A protein surface crowded with lysine and arginine poses an awkward chemical problem. Those long, positively charged side chains are flexible and comfortable in water, so a binder has to repay them for any water it displaces while also fitting the uncharged residues between them. The site here was such a surface, on the Mu-like prophage protein gp16 from Nitrosomonadales, and the binder was a helical miniprotein of 83 residues.

Target sequence: MDTPQQRKRELALIHIAKTQLGLDDCTYRQLLWQLAKVRSSRDLDANGRQQLLAHFEQKGWRRSPPKKAARGAPKNRPSAQHAGLLGKIGALLTAMELPWHYAHGISQQMFKIERAEWCQPDQLRKIIAALNYKARKKTHA

Starting binder: SMEFERALYEYYGQFLEMLKEVPPAEAIESRQYFLALLSAYSDDGDPDDVIDVLESFIKENSPNFEALMKRLLERLKEIRANQ

Structure prediction before any mutation:
Amino acid sequence: MDTPQQRKRELALIHIAKTQLGLDDCTYRQLLWQLAKVRSSRDLDANGRQQLLAHFEQKGWRRSPPKKAARGAPKNRPSAQHAGLLGKIGALLTAMELPWHYAHGISQQMFKIERAEWCQPDQLRKIIAALNYKARKKTHA
Amino acid sequence: SMEFERALYEYYGQFLEMLKEVPPAEAIESRQYFLALLSAYSDDGDPDDVIDVLESFIKENSPNFEALMKRLLERLKEIRANQ
């Protein structure tokens, strides 16, 4: 069934998943072509959107359940420096060819926070330090 | 379009300021929606898809950000109508 309402919901999920997985534009467009022979998510039919969402789930994306309680995240303190630190994490992930899921994994392991963007600035700096250390190990390997 | 992009980033700035004032659970959910909205713009660039994604987010209830998101929606539709 392909209704305008379902299309809107599925497009929203696709962009949430793309963001959470940290896919660059080239990889994203290759997936669209490989799965559905389209160059934009706008052109996906319902089957194509469901196939893309299933692919994201196989890559480790999890749909968030509707829920009232957040996972015991520390008090959120969003700021301009918070946005800048997330941008730096994104740049490191891109340079290392890693998805955002990798940064979320670090956040879960270090702080029991499901998503990196939910971390406070000092926690984000620790994630950046972990990524920088990994980048140095790759260069020396 | 440059005007469309400027509106998105203007409202993102306002959104970041509002995040300072809300409980963590609401901040987490609302941040996910705005980042996905920016993704819809930056990757496909299609104004209609950005508007569709934003309409979906408003229906998902973003309580502390509902007014901001509705104002952004009005602005984006206005810019789109002028294209």

All structures and outcomes below are a structural model's predictions, plausible but never checked by experiment. Each trial changed the reference, meaning the best design so far, and was ranked against it.

## Trial 1: Two helices at once

A36K, E55N and S56Q, when placed in the starting design, shifted predicted binding unfavorably. They put a long, positive side chain on helix 2, and removed an acid and lengthened a polar side chain on helix 3. Neither design could be placed reliably on the target, so contacts could not explain the loss. The starting design remained the reference.

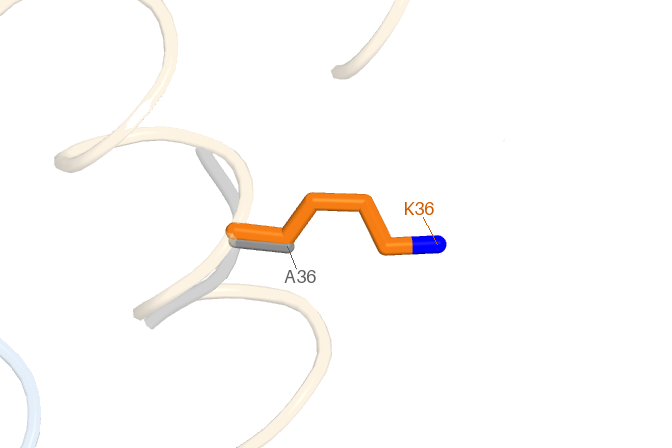
The A36K change, with the old side chain in gray and the new one in orange; target residues, blue in close-ups, are too distant to appear here. Only one of the repeated predictions is pictured each time, with dashes for its possible hydrogen bonds; only those that persist from model to model count as bonds in the text.

## Trial 2: One base for another

With R80K, the binder ranked alongside the reference in predicted binding. This conservative swap preserved the positive charge on helix 4, and the binder's position on the target stayed uncertain. The change was not kept.

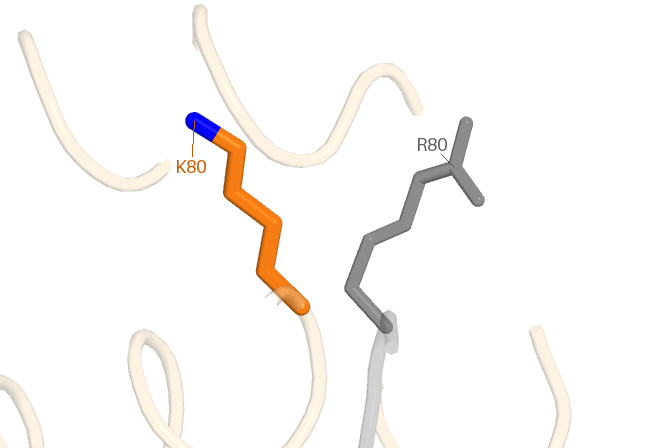
The R80K change, with no target residue near enough to draw.

## Trial 3: A ring at position 31

R31Y probably made no difference to modelled binding. The tyrosine, replacing a charged side chain on helix 2, found no consistent partner on the target, which may be why it added nothing. The reference kept Arg31.

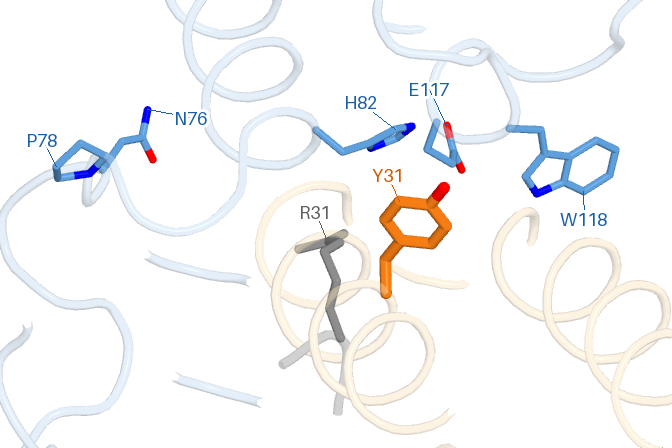
The R31Y change, with target residues Asn76, Pro78, His82, Glu117 and Trp118.

## Trial 4: Along helix 2

Carrying Q32D, S39N and A40T, the modelled complex appeared less stable than the reference. The changes added an acid and two larger polar side chains along one face of helix 2. With no dependable picture of either complex, none could be singled out, and all were dropped.

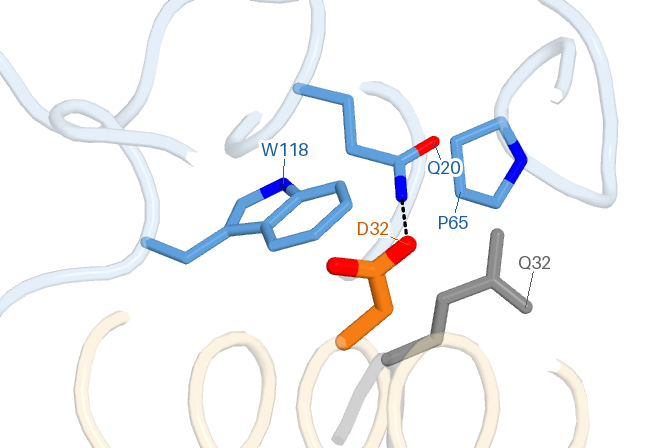
The Q32D change, with target residues Gln20, Pro65 and Trp118.

## Trial 5: An amide at position 40

Following A40N, the target was expected to be bound less well than by the reference. Like the preceding trial, this enlarged the binder's Ala40 on helix 2. The position may prefer a small side chain, though there were no trustworthy contacts to confirm it. Alanine stayed.

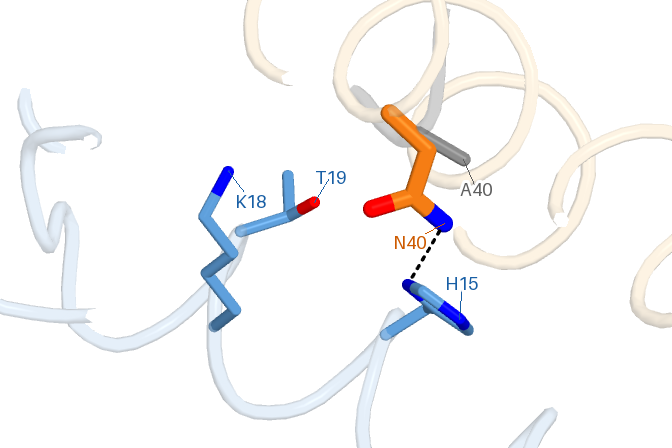
The A40N change, with target residues His15, Lys18 and Thr19.

## Trial 6: A shift in charge

Introducing K20R, D43A and E55R moved computed binding in an unfavorable direction. Beside a conservative swap on helix 1, they removed an acid from helix 2 and reversed a charge on helix 3. A less negative binder may suit this basic site poorly, but that was only an inference, since the complex remained ill defined. The reference was unchanged.

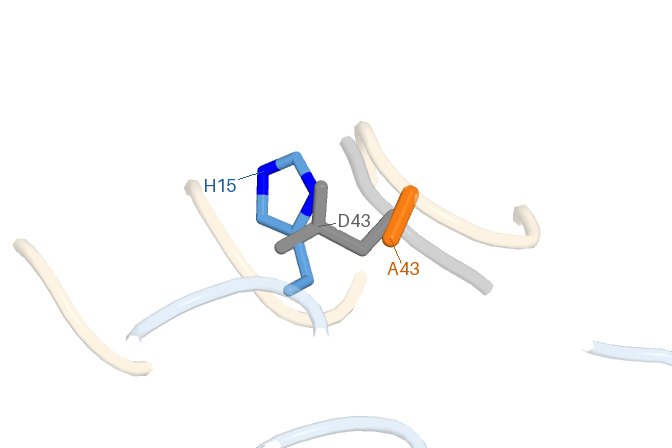
The D43A change, with the target's His15.

## Trial 7: Serine at position 44

With D44S, the binder ranked far above the reference in predicted binding. It now took a well-defined position, with helices 2 and 3 against the target. Ser44, on helix 2, rested against the target's Arg42, while its neighbor Asp43 hydrogen-bonded to the target's His15, Tyr28, Ser40 and Ser41 and formed a salt bridge with Arg29.

Charge alone would argue for keeping an acid beside an arginine. But Asp44 had been flanked by the binder's Asp43 and Asp46, and three carboxylates so close together may have repelled one another or been too costly to pull out of water. The Ser44 design became the reference.

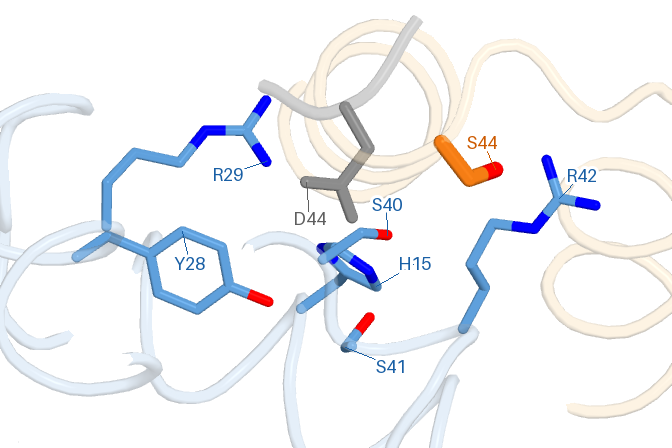
The D44S change, with target residues His15, Tyr28, Arg29, Ser40, Ser41 and Arg42.

## Trial 8: From ring to branch

F57I probably had no effect on predicted binding. On helix 3, Phe57 had lain against the target's Ala12 and Ile16, whereas isoleucine only grazed Ile16 and the binder shifted. The ring itself seemed dispensable, at least with another hydrophobic group in its place. Phe57 was retained.

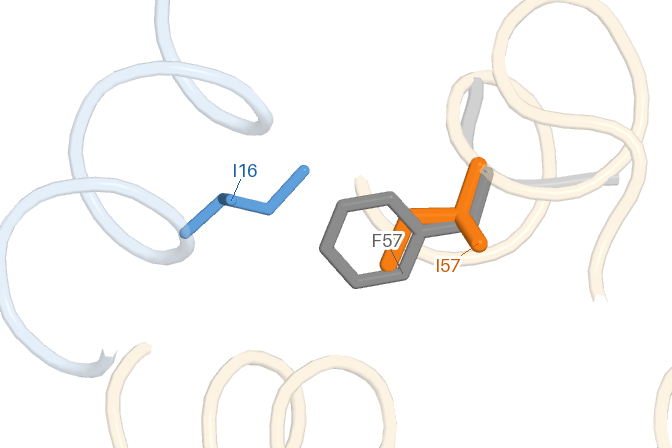
The F57I change, with the target's Ile16.

## Trial 9: Three nonpolar side chains

With D46F, V53M and S56V in place, the computed complex looked less stable than the reference. Phe46, in the loop after helix 2, still touched the target's Arg42 but could not reproduce the aspartate's salt bridge. On helix 3, Met53 met the target's Ala12 and His15 instead of Leu11 and Ala12, and Val56 lay against Lys8 as serine had.

The binder moved, forming new salt bridges from its Asp49 to the target's Arg42 and from its Asp52 to the target's Lys8. These apparently did not offset the cost, which could have come from the lost loop charge or the longer methionine. The set was discarded.

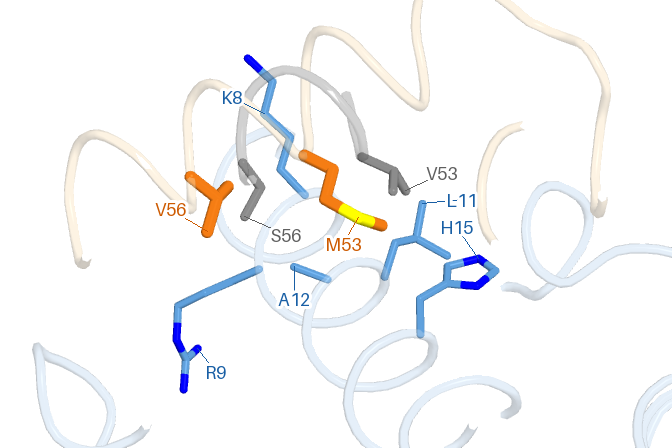
The V53M and S56V changes, with target residues Lys8, Arg9, Leu11, Ala12 and His15.

## Trial 10: Either side of the loop

After D43G, S44F and D52E, the target was predicted to be bound far worse than by the reference. The binder no longer had a clear resting place. Glycine removed the Asp43 side chain and its polar network, phenylalanine added bulk where Ser44 had met the target's Arg42, and glutamate lengthened a helix 3 acid that had touched the target's Lys8. Losing Asp43 was a plausible cause, though this trial could not isolate it. None was kept.

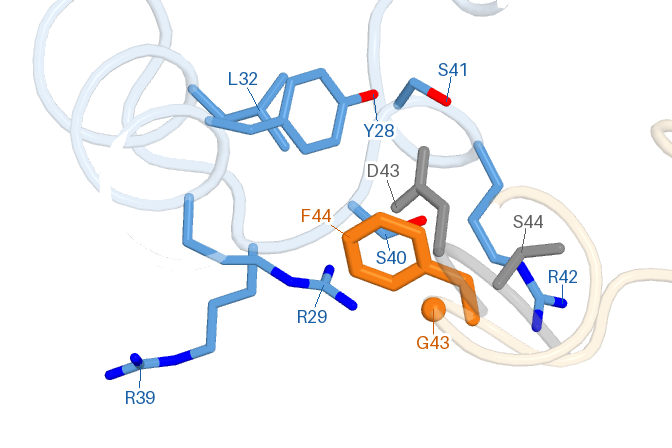
The D43G and S44F changes, overlaid on the reference complex, with target residues including Tyr28, Arg29, Ser40 and Arg42.

## Trial 11: Isoleucine at position 43

D43I, placed alone in the reference, shifted predicted binding sharply for the worse. Isoleucine's side chain could neither accept hydrogen bonds from the target's His15, Tyr28, Ser40 and Ser41 nor pair with Arg29, and the defined binding mode disappeared. This single change suggested that Asp43 anchored helix 2, and the aspartate stayed.

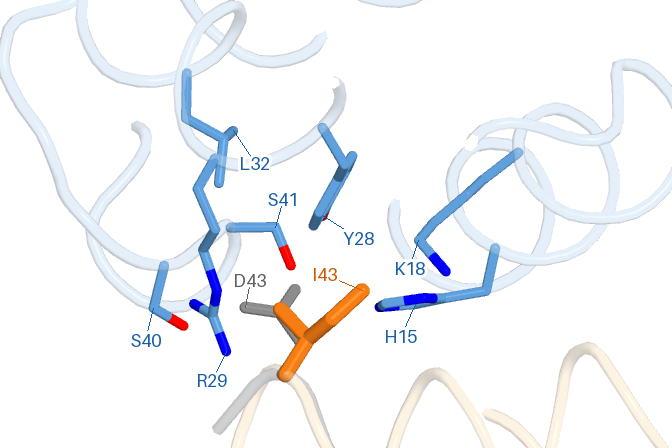
The D43I change, overlaid on the reference complex, with target residues including His15, Tyr28, Arg29, Ser40 and Ser41.

## Trial 12: Two amides and an alanine

With D46N, V53A and E60Q, the design ranked far below the reference as a predicted binder. Asp46 had paired with the target's Arg42, Val53 had covered the target's Leu11 and Ala12, and Glu60 had shared a backbone hydrogen bond with the target's Lys67. The variant could not be positioned reliably. Removing two charges while shrinking a hydrophobic contact may have been too much, but the share of each was unknown. The reference stood.

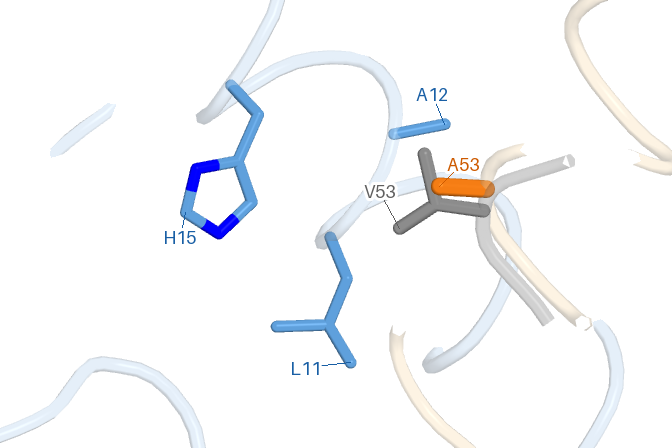
The V53A change, overlaid on the reference complex, with target residues Leu11, Ala12 and His15.

## Trial 13: Side-chain sizes on helix 2

Q32N, A36V and S44Q together probably impaired modelled binding severely. Asparagine shortened the reach of Gln32, which had touched the target's Thr19 and hydrogen-bonded to Gln20. Valine added branching where Ala36 had fitted against the target's His15 and Ile16, and glutamine lengthened the side chain facing Arg42. No convincing arrangement remained to show which mattered most, and all three were dropped.

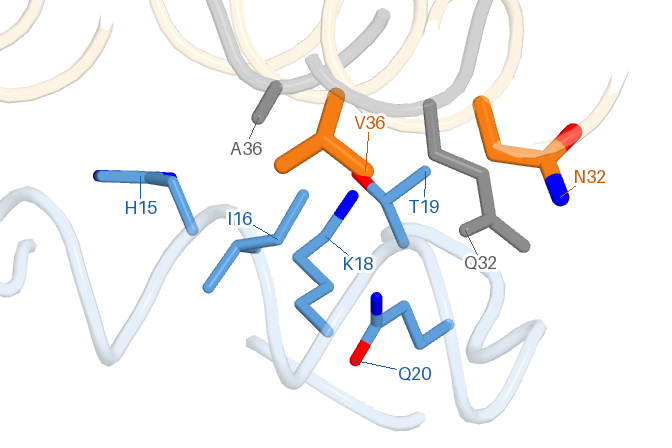
The Q32N and A36V changes, overlaid on the reference complex, with target residues His15, Ile16, Lys18, Thr19 and Gln20.

## Trial 14: Methionine at position 36

Carrying A36M, the predicted complex appeared far less stable than the reference. The methyl group of Ala36 had sat directly against the target's His15 and Ile16, and with methionine the binder found no settled position. There was probably no room for more, a reading consistent with the poorer combinations containing lysine or valine here. Ala36 stayed.

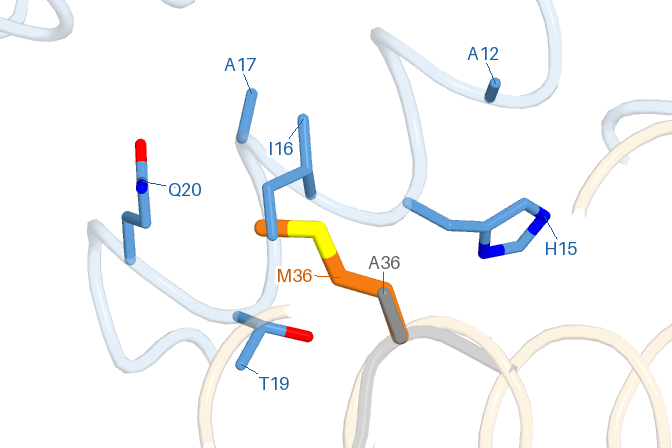
The A36M change, overlaid on the reference complex, with target residues including Ala12, His15, Ile16 and Thr19.

## Trial 15: From hydroxyl to amide

Following S39N, the target was expected to be held less well than by the reference. Ser39, on helix 2, had hydrogen-bonded to the target's His15 and Lys18, but asparagine bonded to Thr19 instead. The binder shifted, and its Asp43 lost a hydrogen bond to the target's His15 and its packing against Ser40. The larger side chain seemed to disturb the nearby anchor, and serine was retained.

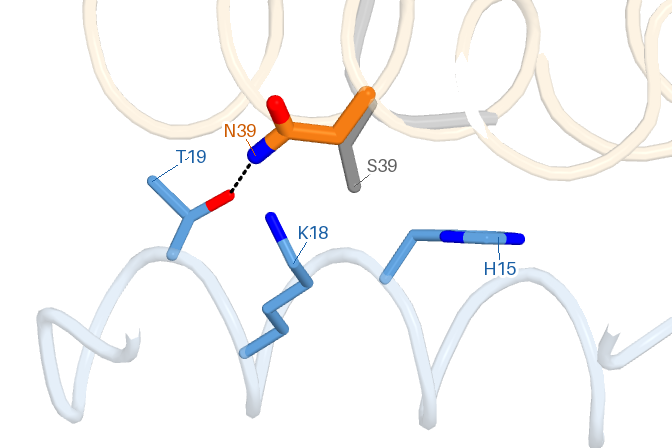
The S39N change, with target residues His15, Lys18 and Thr19.

## Trial 16: An acid at position 56

Placing S56D in the reference shifted computed binding unfavorably. Ser56, on helix 3, had touched the target's Lys8, whereas aspartate lay against Arg9 and Ala12 and formed a salt bridge with Arg9. As the binder moved, its Glu29 paired with the target's Lys67, and its Glu60 lost the backbone hydrogen bond to that lysine. The contacts did not clearly explain the decline, though holding a carboxylate against nonpolar Ala12 may have been costly. The change was dropped.

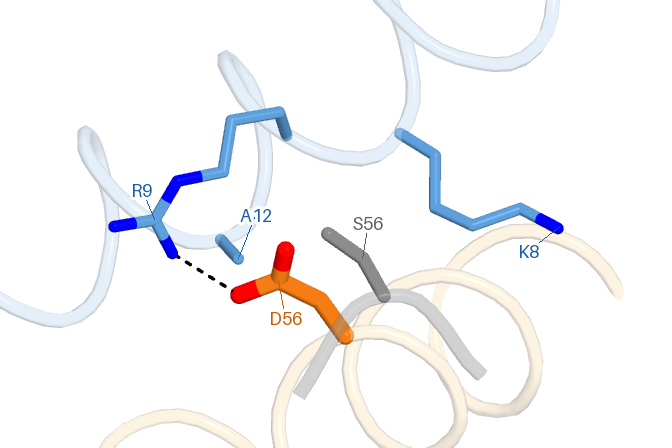
The S56D change, with target residues Lys8, Arg9 and Ala12.

## Trial 17: Two serines and a lysine

S44M, S56V and K59E together probably improved predicted binding. Met44 kept serine's contact with the target's Arg42 and also reached Leu11. On helix 3, Val56 extended its packing from the target's Lys8 to Arg9 and Ala12. Lys59 had only brushed the target's like-charged Lys67 and Lys68, whereas Glu59 formed a salt bridge with Arg9.

The binder resettled, with its Glu29 and Asp49 gaining salt bridges to the target's Lys67 and Arg42, respectively, while helix 2 gave up some packing against Thr19 and His15. Wider nonpolar contact and better-matched charge could both have helped. No change was tested alone, however, and S56V had also been part of the poorer set in trial 9. All three were kept.

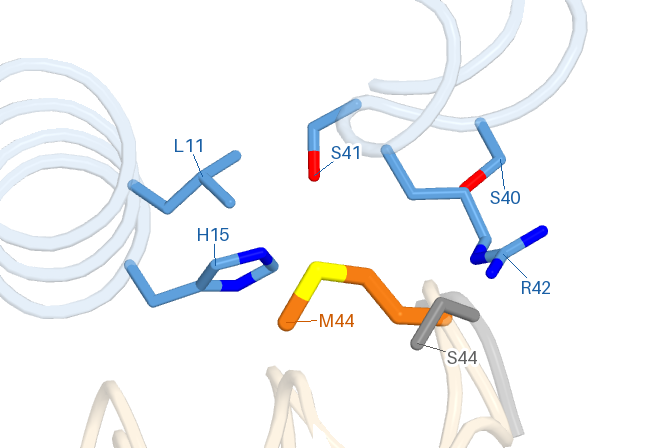
The S44M change, with target residues Leu11, His15, Ser40, Ser41 and Arg42.

## What this target wants

The design from trial 17 was the best overall. It differed from the start by D44M, S56V and K59E, and ranked far above it in predicted binding.

Final binder: SMEFERALYEYYGQFLEMLKEVPPAEAIESRQYFLALLSAYSDMGDPDDVIDVLEVFIEENSPNFEALMKRLLERLKEIRANQ

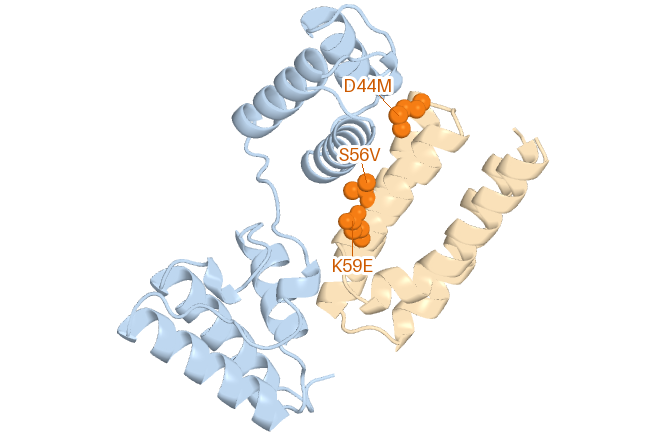
The whole final complex, with the target in pale blue, the binder in pale orange and side chains that differ from the start as orange spheres.

The predictions favor a binder built around Asp43, whose carboxylate engages the target's His15, Tyr28, Arg29, Ser40 and Ser41. Along the same helix they favor small residues: Ala36 and Ala40 against the target's His15, and Ser39 bonding to His15 and Lys18. Position 44 did best uncharged, as serine or, in combination, methionine.

On helix 3, the favored design covers the target's Leu11, Ala12 and Ile16 with nonpolar Val53, Val56 and Phe57, the last replaceable by isoleucine. Acids surround this core, with the binder's Asp46 and Asp49 meeting the target's Arg42, Glu55 meeting Lys8, Glu59 and Glu60 meeting Arg9, and Glu29 and Glu66 meeting Lys67 and Lys68.

The predictions argue against replacing Asp43, enlarging positions 36, 39 or 40, or adding acids indiscriminately. Even on this strongly basic surface, aspartate ranked below serine at both 44 and 56, so each negative charge has to suit its immediate surroundings.